# A minibinder for a nuclear transport factor 2 family protein

The target was a nuclear transport factor 2 family protein from a Dehalococcoidia bacterium.

Target sequence: MGVKPPTLEEHLEIEAIKQLRVLYSQLFDGLRTDEMAMLFTEDAVCEFSDDLPYGDWVGRDEIREQYRKVAGNASRPFSFMHATTNGWVQLTGPDSATGSWFLLDLGLGDNPNPVGLLGVYNDVYKKVDGEWFIHRTRIDHIWTQGSAGGG

Starting binder sequence: MEIEAAVKVKPLPGGWVRVTRYVMVERDDVIKDYFNIRNIPASERDRVKAEAEREKDAIVAAVRRQ

In silico complex, binder last:
């Protein structure tokens, strides 16, 4: 199966959606979690795989609070970096889209290899009043760095 | 302070297994997580799970001493 070139309009919509993932990481890693929360629709949901202790985070207010708590252990902006790559965005309607992204979670610490986690984001996006938002996202943690003999 | 900790084992395609060990600590309105996720052959399942259980207990003990 090949890849059909998008129209110009489709390309512009896709690039705008990709900015959500750019801003998501820039704002979280920069400890600007209040601004990061505004990338989500009011009724957005963050999902996690069922083998992790997190339940779903439902609604922008909960999402904001949870990201604030998780970011609260950072000593300074950009002490961790959520590098996203290989974004695959698909328009599913005039106001809807999906995306899949590779995640490399990079961190500072005593470990000589900063790649601490490999993950995959799977997103649903909505366009609201001409602007794109994350409406639903799921992160699957695939692997974490461990030393020989365990984690 | 609240601690949630577990070891989870999930089968994967091709005779592999994912062993996830987590310790999630919420203290003073801040969350700190200790994750380890390994993908291993099914023949190693019991050994790796036992290692993960010991690591989980050690982390919990260390956190409680703080």
């Amino acid at each position: 199966m090949g890849v059909k070139p998008p129209t110009l309009e489709e390309h512009l919509e896709i690039e705008a959606i990709k900015q959500l993932r750019v801003l998501y990481s820039q704002l979280f890693d920069g400890l600007r979690t209040d601004e990061m929360a505004m990338l989500f629709t009011e009724d957005a949901v963050c999902e996690f795989s069922d083998d992790l202790p997190y339940g779903d985070w439902v609604g922008r207010d909960e999402i904001r609070e949870q990201y604030r708590k998780v970011a609260g252990n950072a000593s300074r902006p950009f002490s961790f970096m959520h590098a996203t790559t290989n974004g695959w965005v698909q328009l599913t309607g005039p106001d809807s889209a999906t995306g899949s992204w590779f995640l490399l979670d990079l961190g500072l610490g005593d470990n000589p290899n900063p790649v601490g986690l490999l993950g995959v984001y799977n997103d649903v996006y909505k366009k609201v009043d001409g602007e794109w938002f994350i409406h639903r996202t799921r992160i699957d943690h695939i692997w974490t760095q461990g030393s020989a003999g365990g984690g | 302070m609240e601690i949630e900790a577990a070891v989870k084992v999930k089968p994967l395609p091709g005779g592999w297994v994912r062993v996830t060990r987590y310790v999630m600590v919420e203290r003073d309105d801040v969350i700190k997580d200790y994750f380890n996720i390994r993908n291993i052959p099914a023949s190693e399942r019991d050994r790796v799970k036992a290692e993960a259980e010991r690591e989980k207990d050690a982390i919990v003990a260390a956190v409680r001493r703080q």

All structures and binding outcomes here were predicted by computation, and none was measured.

## Contacts along the binder's strands

Trial 1 took the starting binder as the template, meaning the best design so far, and substituted E to M at position 4 and R to K at position 38. E4 had rested against target P53, while R38 had no stable target contact. With these substitutions, predicted binding came out weaker than for the template. No reliable bound pose emerged, leaving the cause unclear.

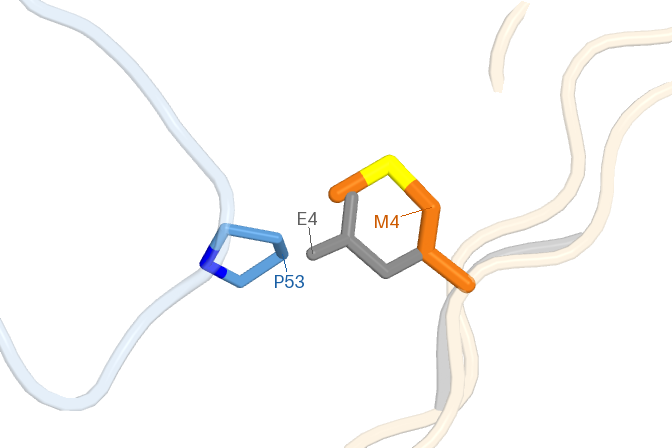
E to M at position 4 beside target P53, with the old side chain gray, the new one orange and target residues blue. Throughout, dashed lines are the polar contacts of just the one model drawn; the discussion ignores those that don't recur across predictions.

Trial 2 substituted V to H at position 30 and D to M at position 33. V30 had touched target G72 and N73, and D33 had hydrogen-bonded to target Y54. Following these changes, the target was predicted to be bound worse. The pose was uncertain, but methionine's inability to replace that hydrogen bond may have contributed.

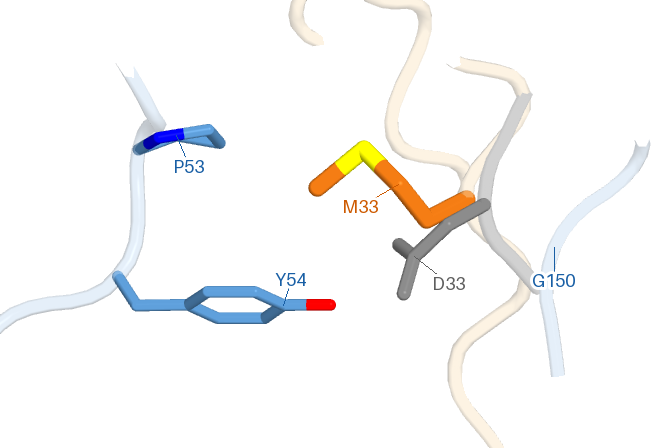
D to M at position 33, with target P53, Y54 and G150.

Trial 3 substituted E to M at position 26 and I to L at position 37. E26 had formed a salt bridge with target K69. I37 had lain against target H141, W143 and T144, its backbone hydrogen-bonded to T144. The pair probably impaired binding, according to the prediction. No dependable pose resulted; lost charge and altered branching were both plausible causes.

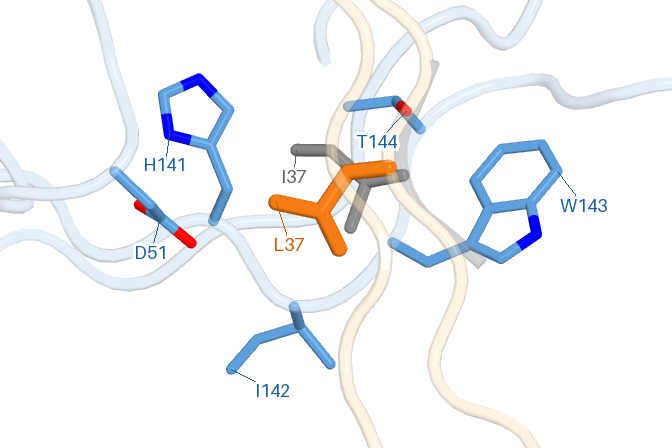
I to L at position 37, with target D51 and H141 to T144.

Trial 4 substituted V to W at position 30, where valine had touched target G72 and N73. In summary, the prediction was a neutral change, and the template stayed. Tryptophan met the same loop residues, suggesting room for bulk but little reward. Elsewhere, binder F35 gained contacts while E26 and D29 lost some.

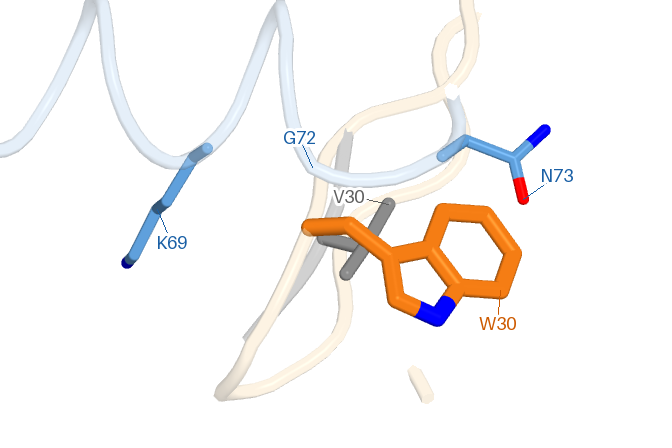
V to W at position 30, with target K69, G72 and N73.

Trial 5 substituted F to R at position 35 and R to G at position 38. Only F35 had steadily touched the target, at L52, P53 and Y54. If both changes were made, the binder was expected to bind worse. It could not be placed reliably. A charge among nonpolar groups, or a flexible glycine within a strand, could have been responsible.

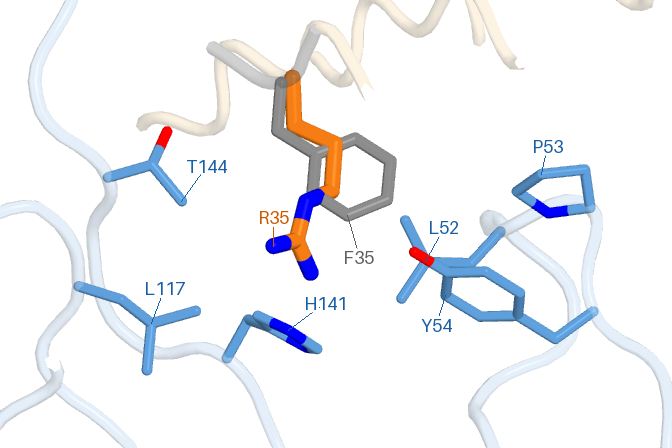
F to R at position 35, with target L52, P53, Y54, L117 and H141.

## The target's D50 to Y54 loop and H141 to T144 strand

Trial 6 substituted T to H at position 20 and M to I at position 24. T20 had hydrogen-bonded to target D51, and M24 had covered target P53 and Y54. In this variant, modelled binding was far weaker than in the template. No clear pose emerged. Histidine may have been too large to preserve the hydrogen bond, or branched isoleucine may have fitted the loop poorly.

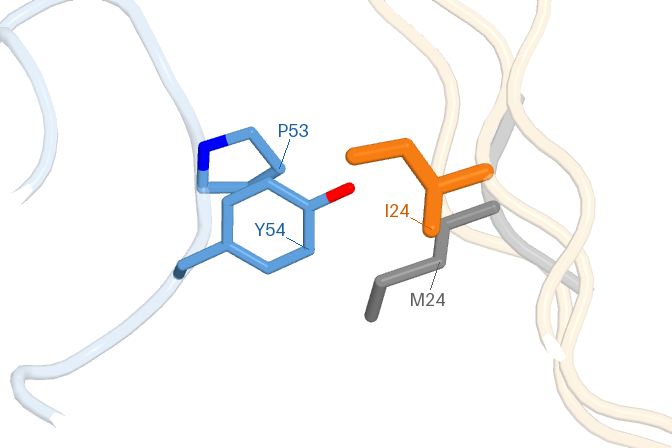
M to I at position 24, with target P53 and Y54.

Trial 7 substituted only M to Y at position 24, the residue lying on target P53 and Y54. With tyrosine, predicted binding came out stronger, and this variant became the template. Y24 kept both partners, and its flat ring probably suited their rings better than flexible methionine did. Binder T20 now also packed against target D51, while binder F35 exchanged target L52 and Y54 for L117 and H141.

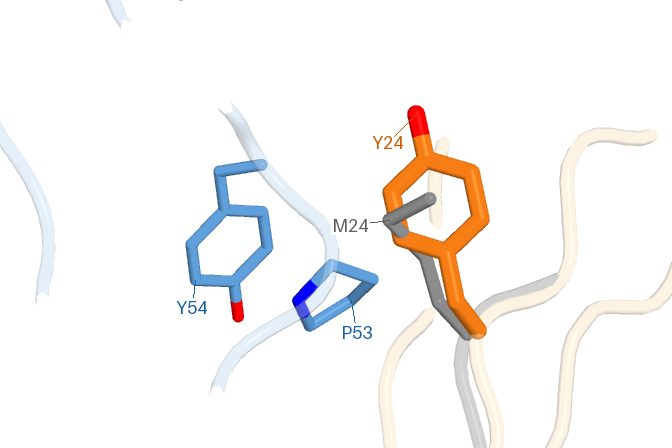
M to Y at position 24, with target P53 and Y54.

Trial 8 substituted I to M at position 37 and E to L at position 55. I37 had contacted target H141 and T144; E55, in the binder's helix, had no regular target partner. Following these changes, the target was predicted to be bound far worse. The pose was unresolved. Position 37 was the likelier cause, although an effect on the helix remained possible.

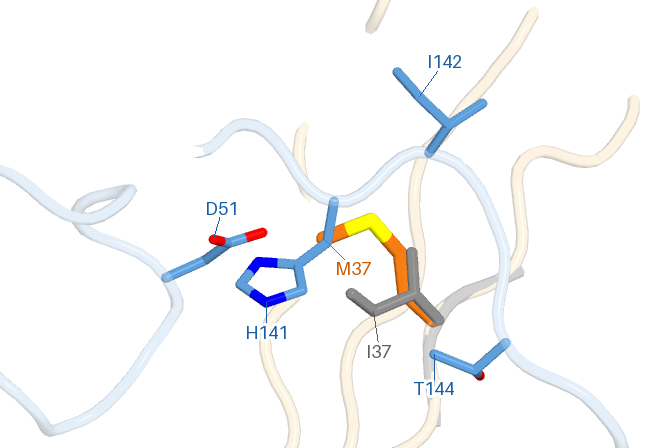
I to M at position 37, overlaid on the template's pose, with target D51, H141, I142 and T144.

Trial 9 substituted E to K at position 4 and Y to F at position 24. E4 had only grazed target P53, whereas Y24 had packed against target P53 and Y54. By prediction, the pair probably improved binding, and both entered the template. Each position kept its contacts, and binder F35 regained target L52. The tyrosine hydroxyl thus seemed dispensable, but the gain could not be assigned to either substitution.

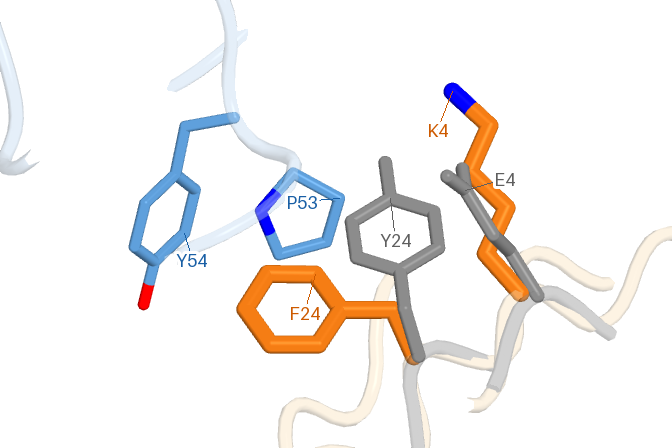
Y to F at position 24 and E to K at position 4, with target P53 and Y54.

Trial 10 substituted K to V at position 8 and F to L at position 35. K8 had touched target D51, and F35 had touched target L52, L117, H141 and T144. In summary, this was a predicted improvement, and it became the template. V8 retained its partner and L35 lost only target L117. Binder K10 gained a salt bridge with target D50 and contact with D51, which may explain the benefit, though neither substitution was tested alone.

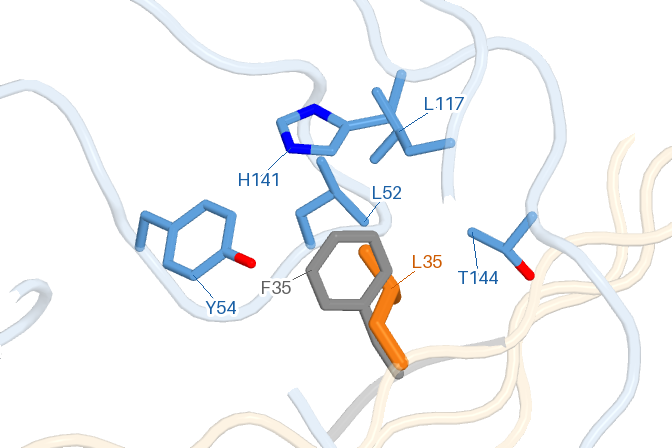
F to L at position 35, with target L52, Y54, L117, H141 and T144.

Trial 11 substituted I to L at position 31 and I to F at position 37. I31 had packed against target K69 and V70, and I37 against target H141, W143 and T144, both adding backbone hydrogen bonds. If both were replaced, the binder was expected to bind far worse. No trustworthy pose emerged. Isoleucine's branching favors strands and may have helped align these backbones with the target.

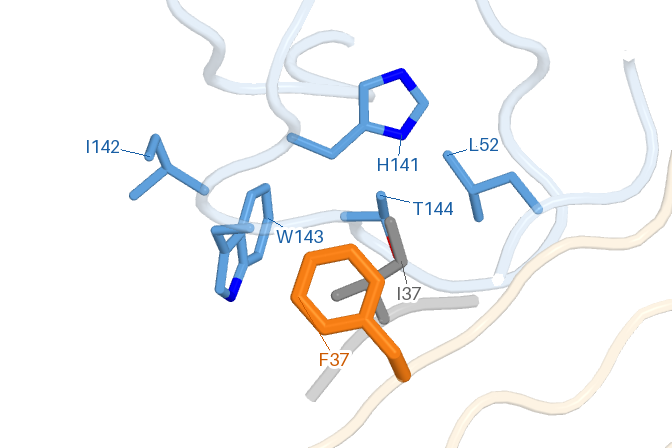
I to F at position 37, with target L52 and H141 to T144.

## The target's helix around R68 and K69

Trial 12 substituted D to G at position 29, in a binder loop. D29 had formed a salt bridge with target R68 while sitting near the like charge of target E65. In this variant, modelled binding was weaker than in the template. Glycine only brushed target R68 and K69, so losing the salt bridge apparently outweighed any relief from repulsion.

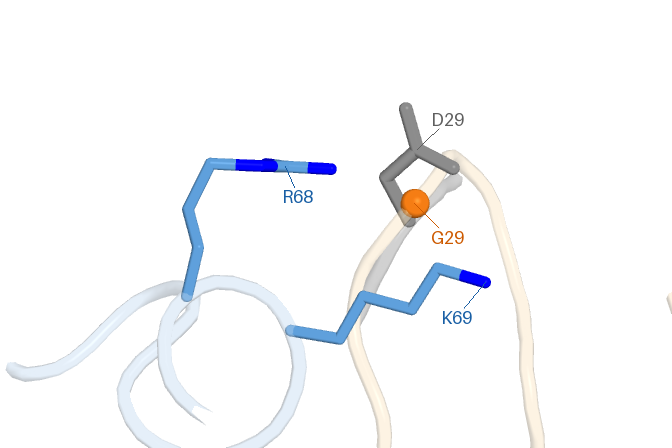
D to G at position 29, with target R68 and K69.

Trial 13 substituted E to L at position 26 and D to F at position 29. These acids had paired with target K69 and R68, respectively. With both replaced, predicted binding came out far weaker. The pose was uncertain, but nonpolar side chains presumably left the helix's positive charges without partners.

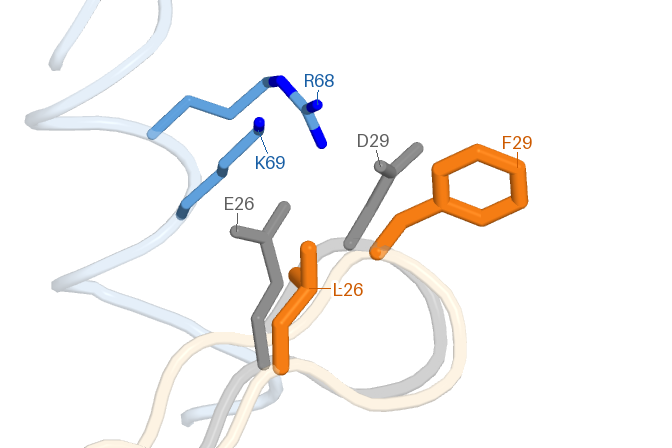
E to L at position 26 and D to F at position 29, overlaid on the template's pose, with target R68 and K69.

Trial 14 substituted F to W at position 24 and V to W at position 30. F24 had covered target P53 and Y54, and V30 had touched target G72 and N73. Following these changes, the target was predicted to be bound far worse. W24 kept both partners, W30 lost target N73, and binder E26 stopped packing against target K69. Since W30 alone had been neutral on an earlier template, excess bulk at position 24 was the likelier cause.

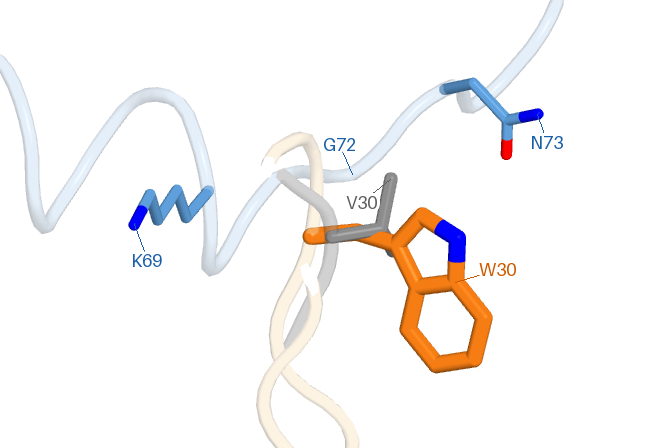
V to W at position 30, with target K69, G72 and N73.

## The target's loops around L52, N73 and G150

Trial 15 substituted K to Y at position 10 and Y to S at position 34. K10 had paired with target D50 and touched D51, while Y34 had rested on target G150. The pair probably impaired binding, by a large predicted margin. Neither new residue held a steady target contact, so either loss could have mattered.

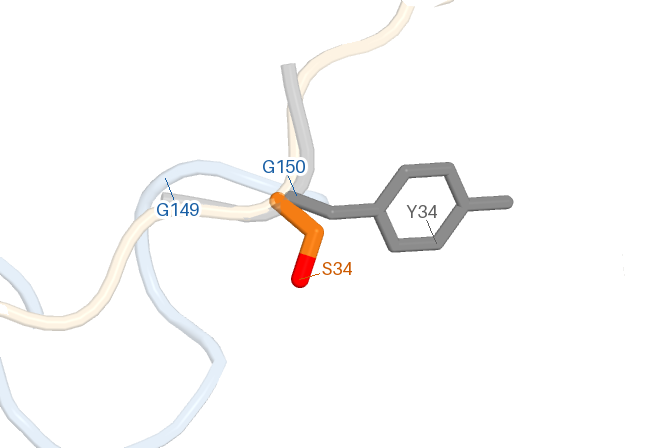
Y to S at position 34, with target G149 and G150.

Trial 16 substituted Y to G at position 22 and L to Y at position 35. Y22 had packed against target L52 and P53, and L35 against target L52, H141 and T144. In summary, the prediction was a large setback. G22 scarcely reached target L52 and Y54, while Y35 met target L52, Y54 and H141. The binder shifted, and its K10 and R18 lost their salt bridges to target D50 and D51. Removing one ring or adding the other may have unseated it.

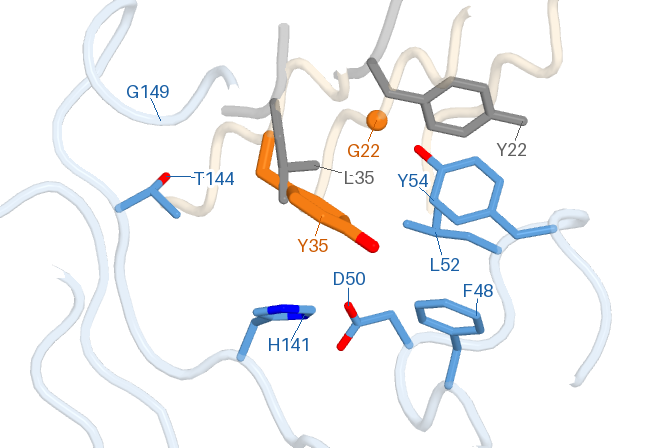
Y to G at position 22 and L to Y at position 35, with target D50, L52, Y54, H141 and T144.

## The target's helix and strand

Trial 17 substituted E to W at position 26 and I to F at position 37. E26 had paired with target K69, and I37 had lain along target H141, W143 and T144. If both changes were made, the binder was expected to bind far worse. No reliable pose was found; the lost salt bridge or crowding at the strand could have contributed.

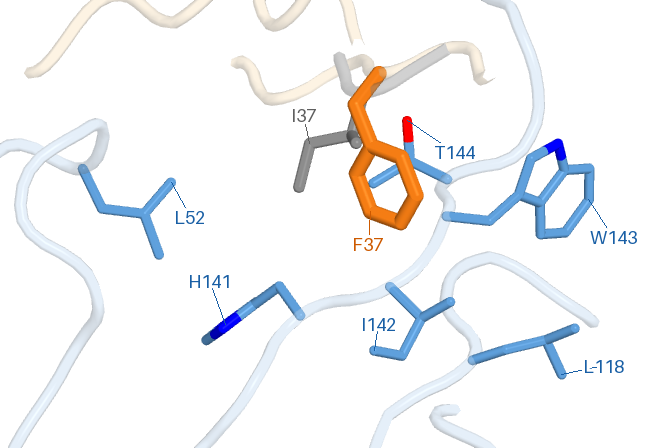
I to F at position 37, overlaid on the template's pose, with target L52, L118 and H141 to T144.

Trial 18 substituted D to G at position 29 and V to E at position 30. D29 had paired with target R68, and V30 had touched target G72 and N73. In this variant, modelled binding was weaker than in the template. E30 kept valine's partners and added hydrogen bonds to target N73, but G29 hardly reached the helix. The new bonds apparently did not make up for the missing salt bridge.

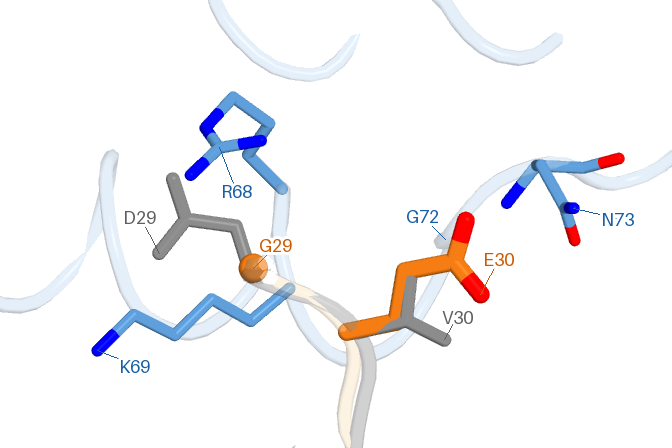
D to G at position 29 and V to E at position 30, with target R68, K69, G72 and N73.

## The whole interface

The best design came from trial 10 and was predicted to bind far better than the start. It carried E to K at position 4, K to V at position 8, M to F at position 24 and F to L at position 35.

Final binder sequence: MEIKAAVVVKPLPGGWVRVTRYVFVERDDVIKDYLNIRNIPASERDRVKAEAEREKDAIVAAVRRQ

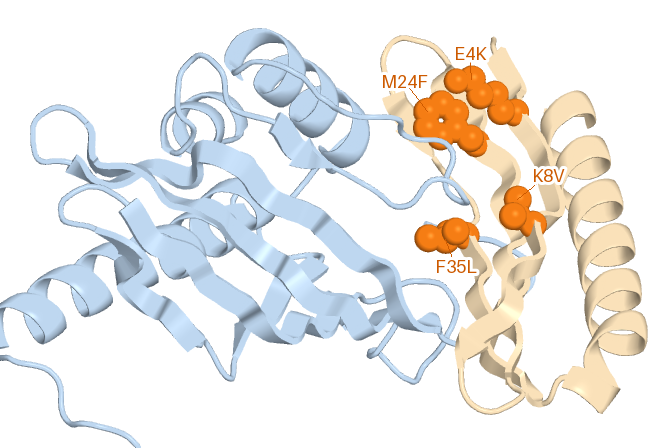
The final complex, with the target pale blue, the binder pale orange and side chains that differ from the start as orange spheres.

The predictions favored a nonpolar center over target L52, P53 and Y54, supplied by binder Y22, F24 and L35. The clearest preference was for a single aromatic ring at position 24. On either side, binder I31 and I37 combined branched side chains with backbone hydrogen bonds to the target. Every variant replacing I37 fared worse, although each carried a second substitution.

Around that center, the predictions favored complementary charges: binder K10 and R18 opposite target D50 and D51, and binder E26 and D29 opposite target K69 and R68. The favored designs also kept hydrogen bonds from binder T20 and D33 to target D51 and Y54. Binder position 30 could tolerate extra bulk. The predictions argued against removing the acid at position 29 and, less directly because the substitutions were paired, against losing the other salt bridges, stripping the rings from positions 22 and 34, or placing tryptophan or isoleucine at position 24 and arginine or tyrosine at position 35.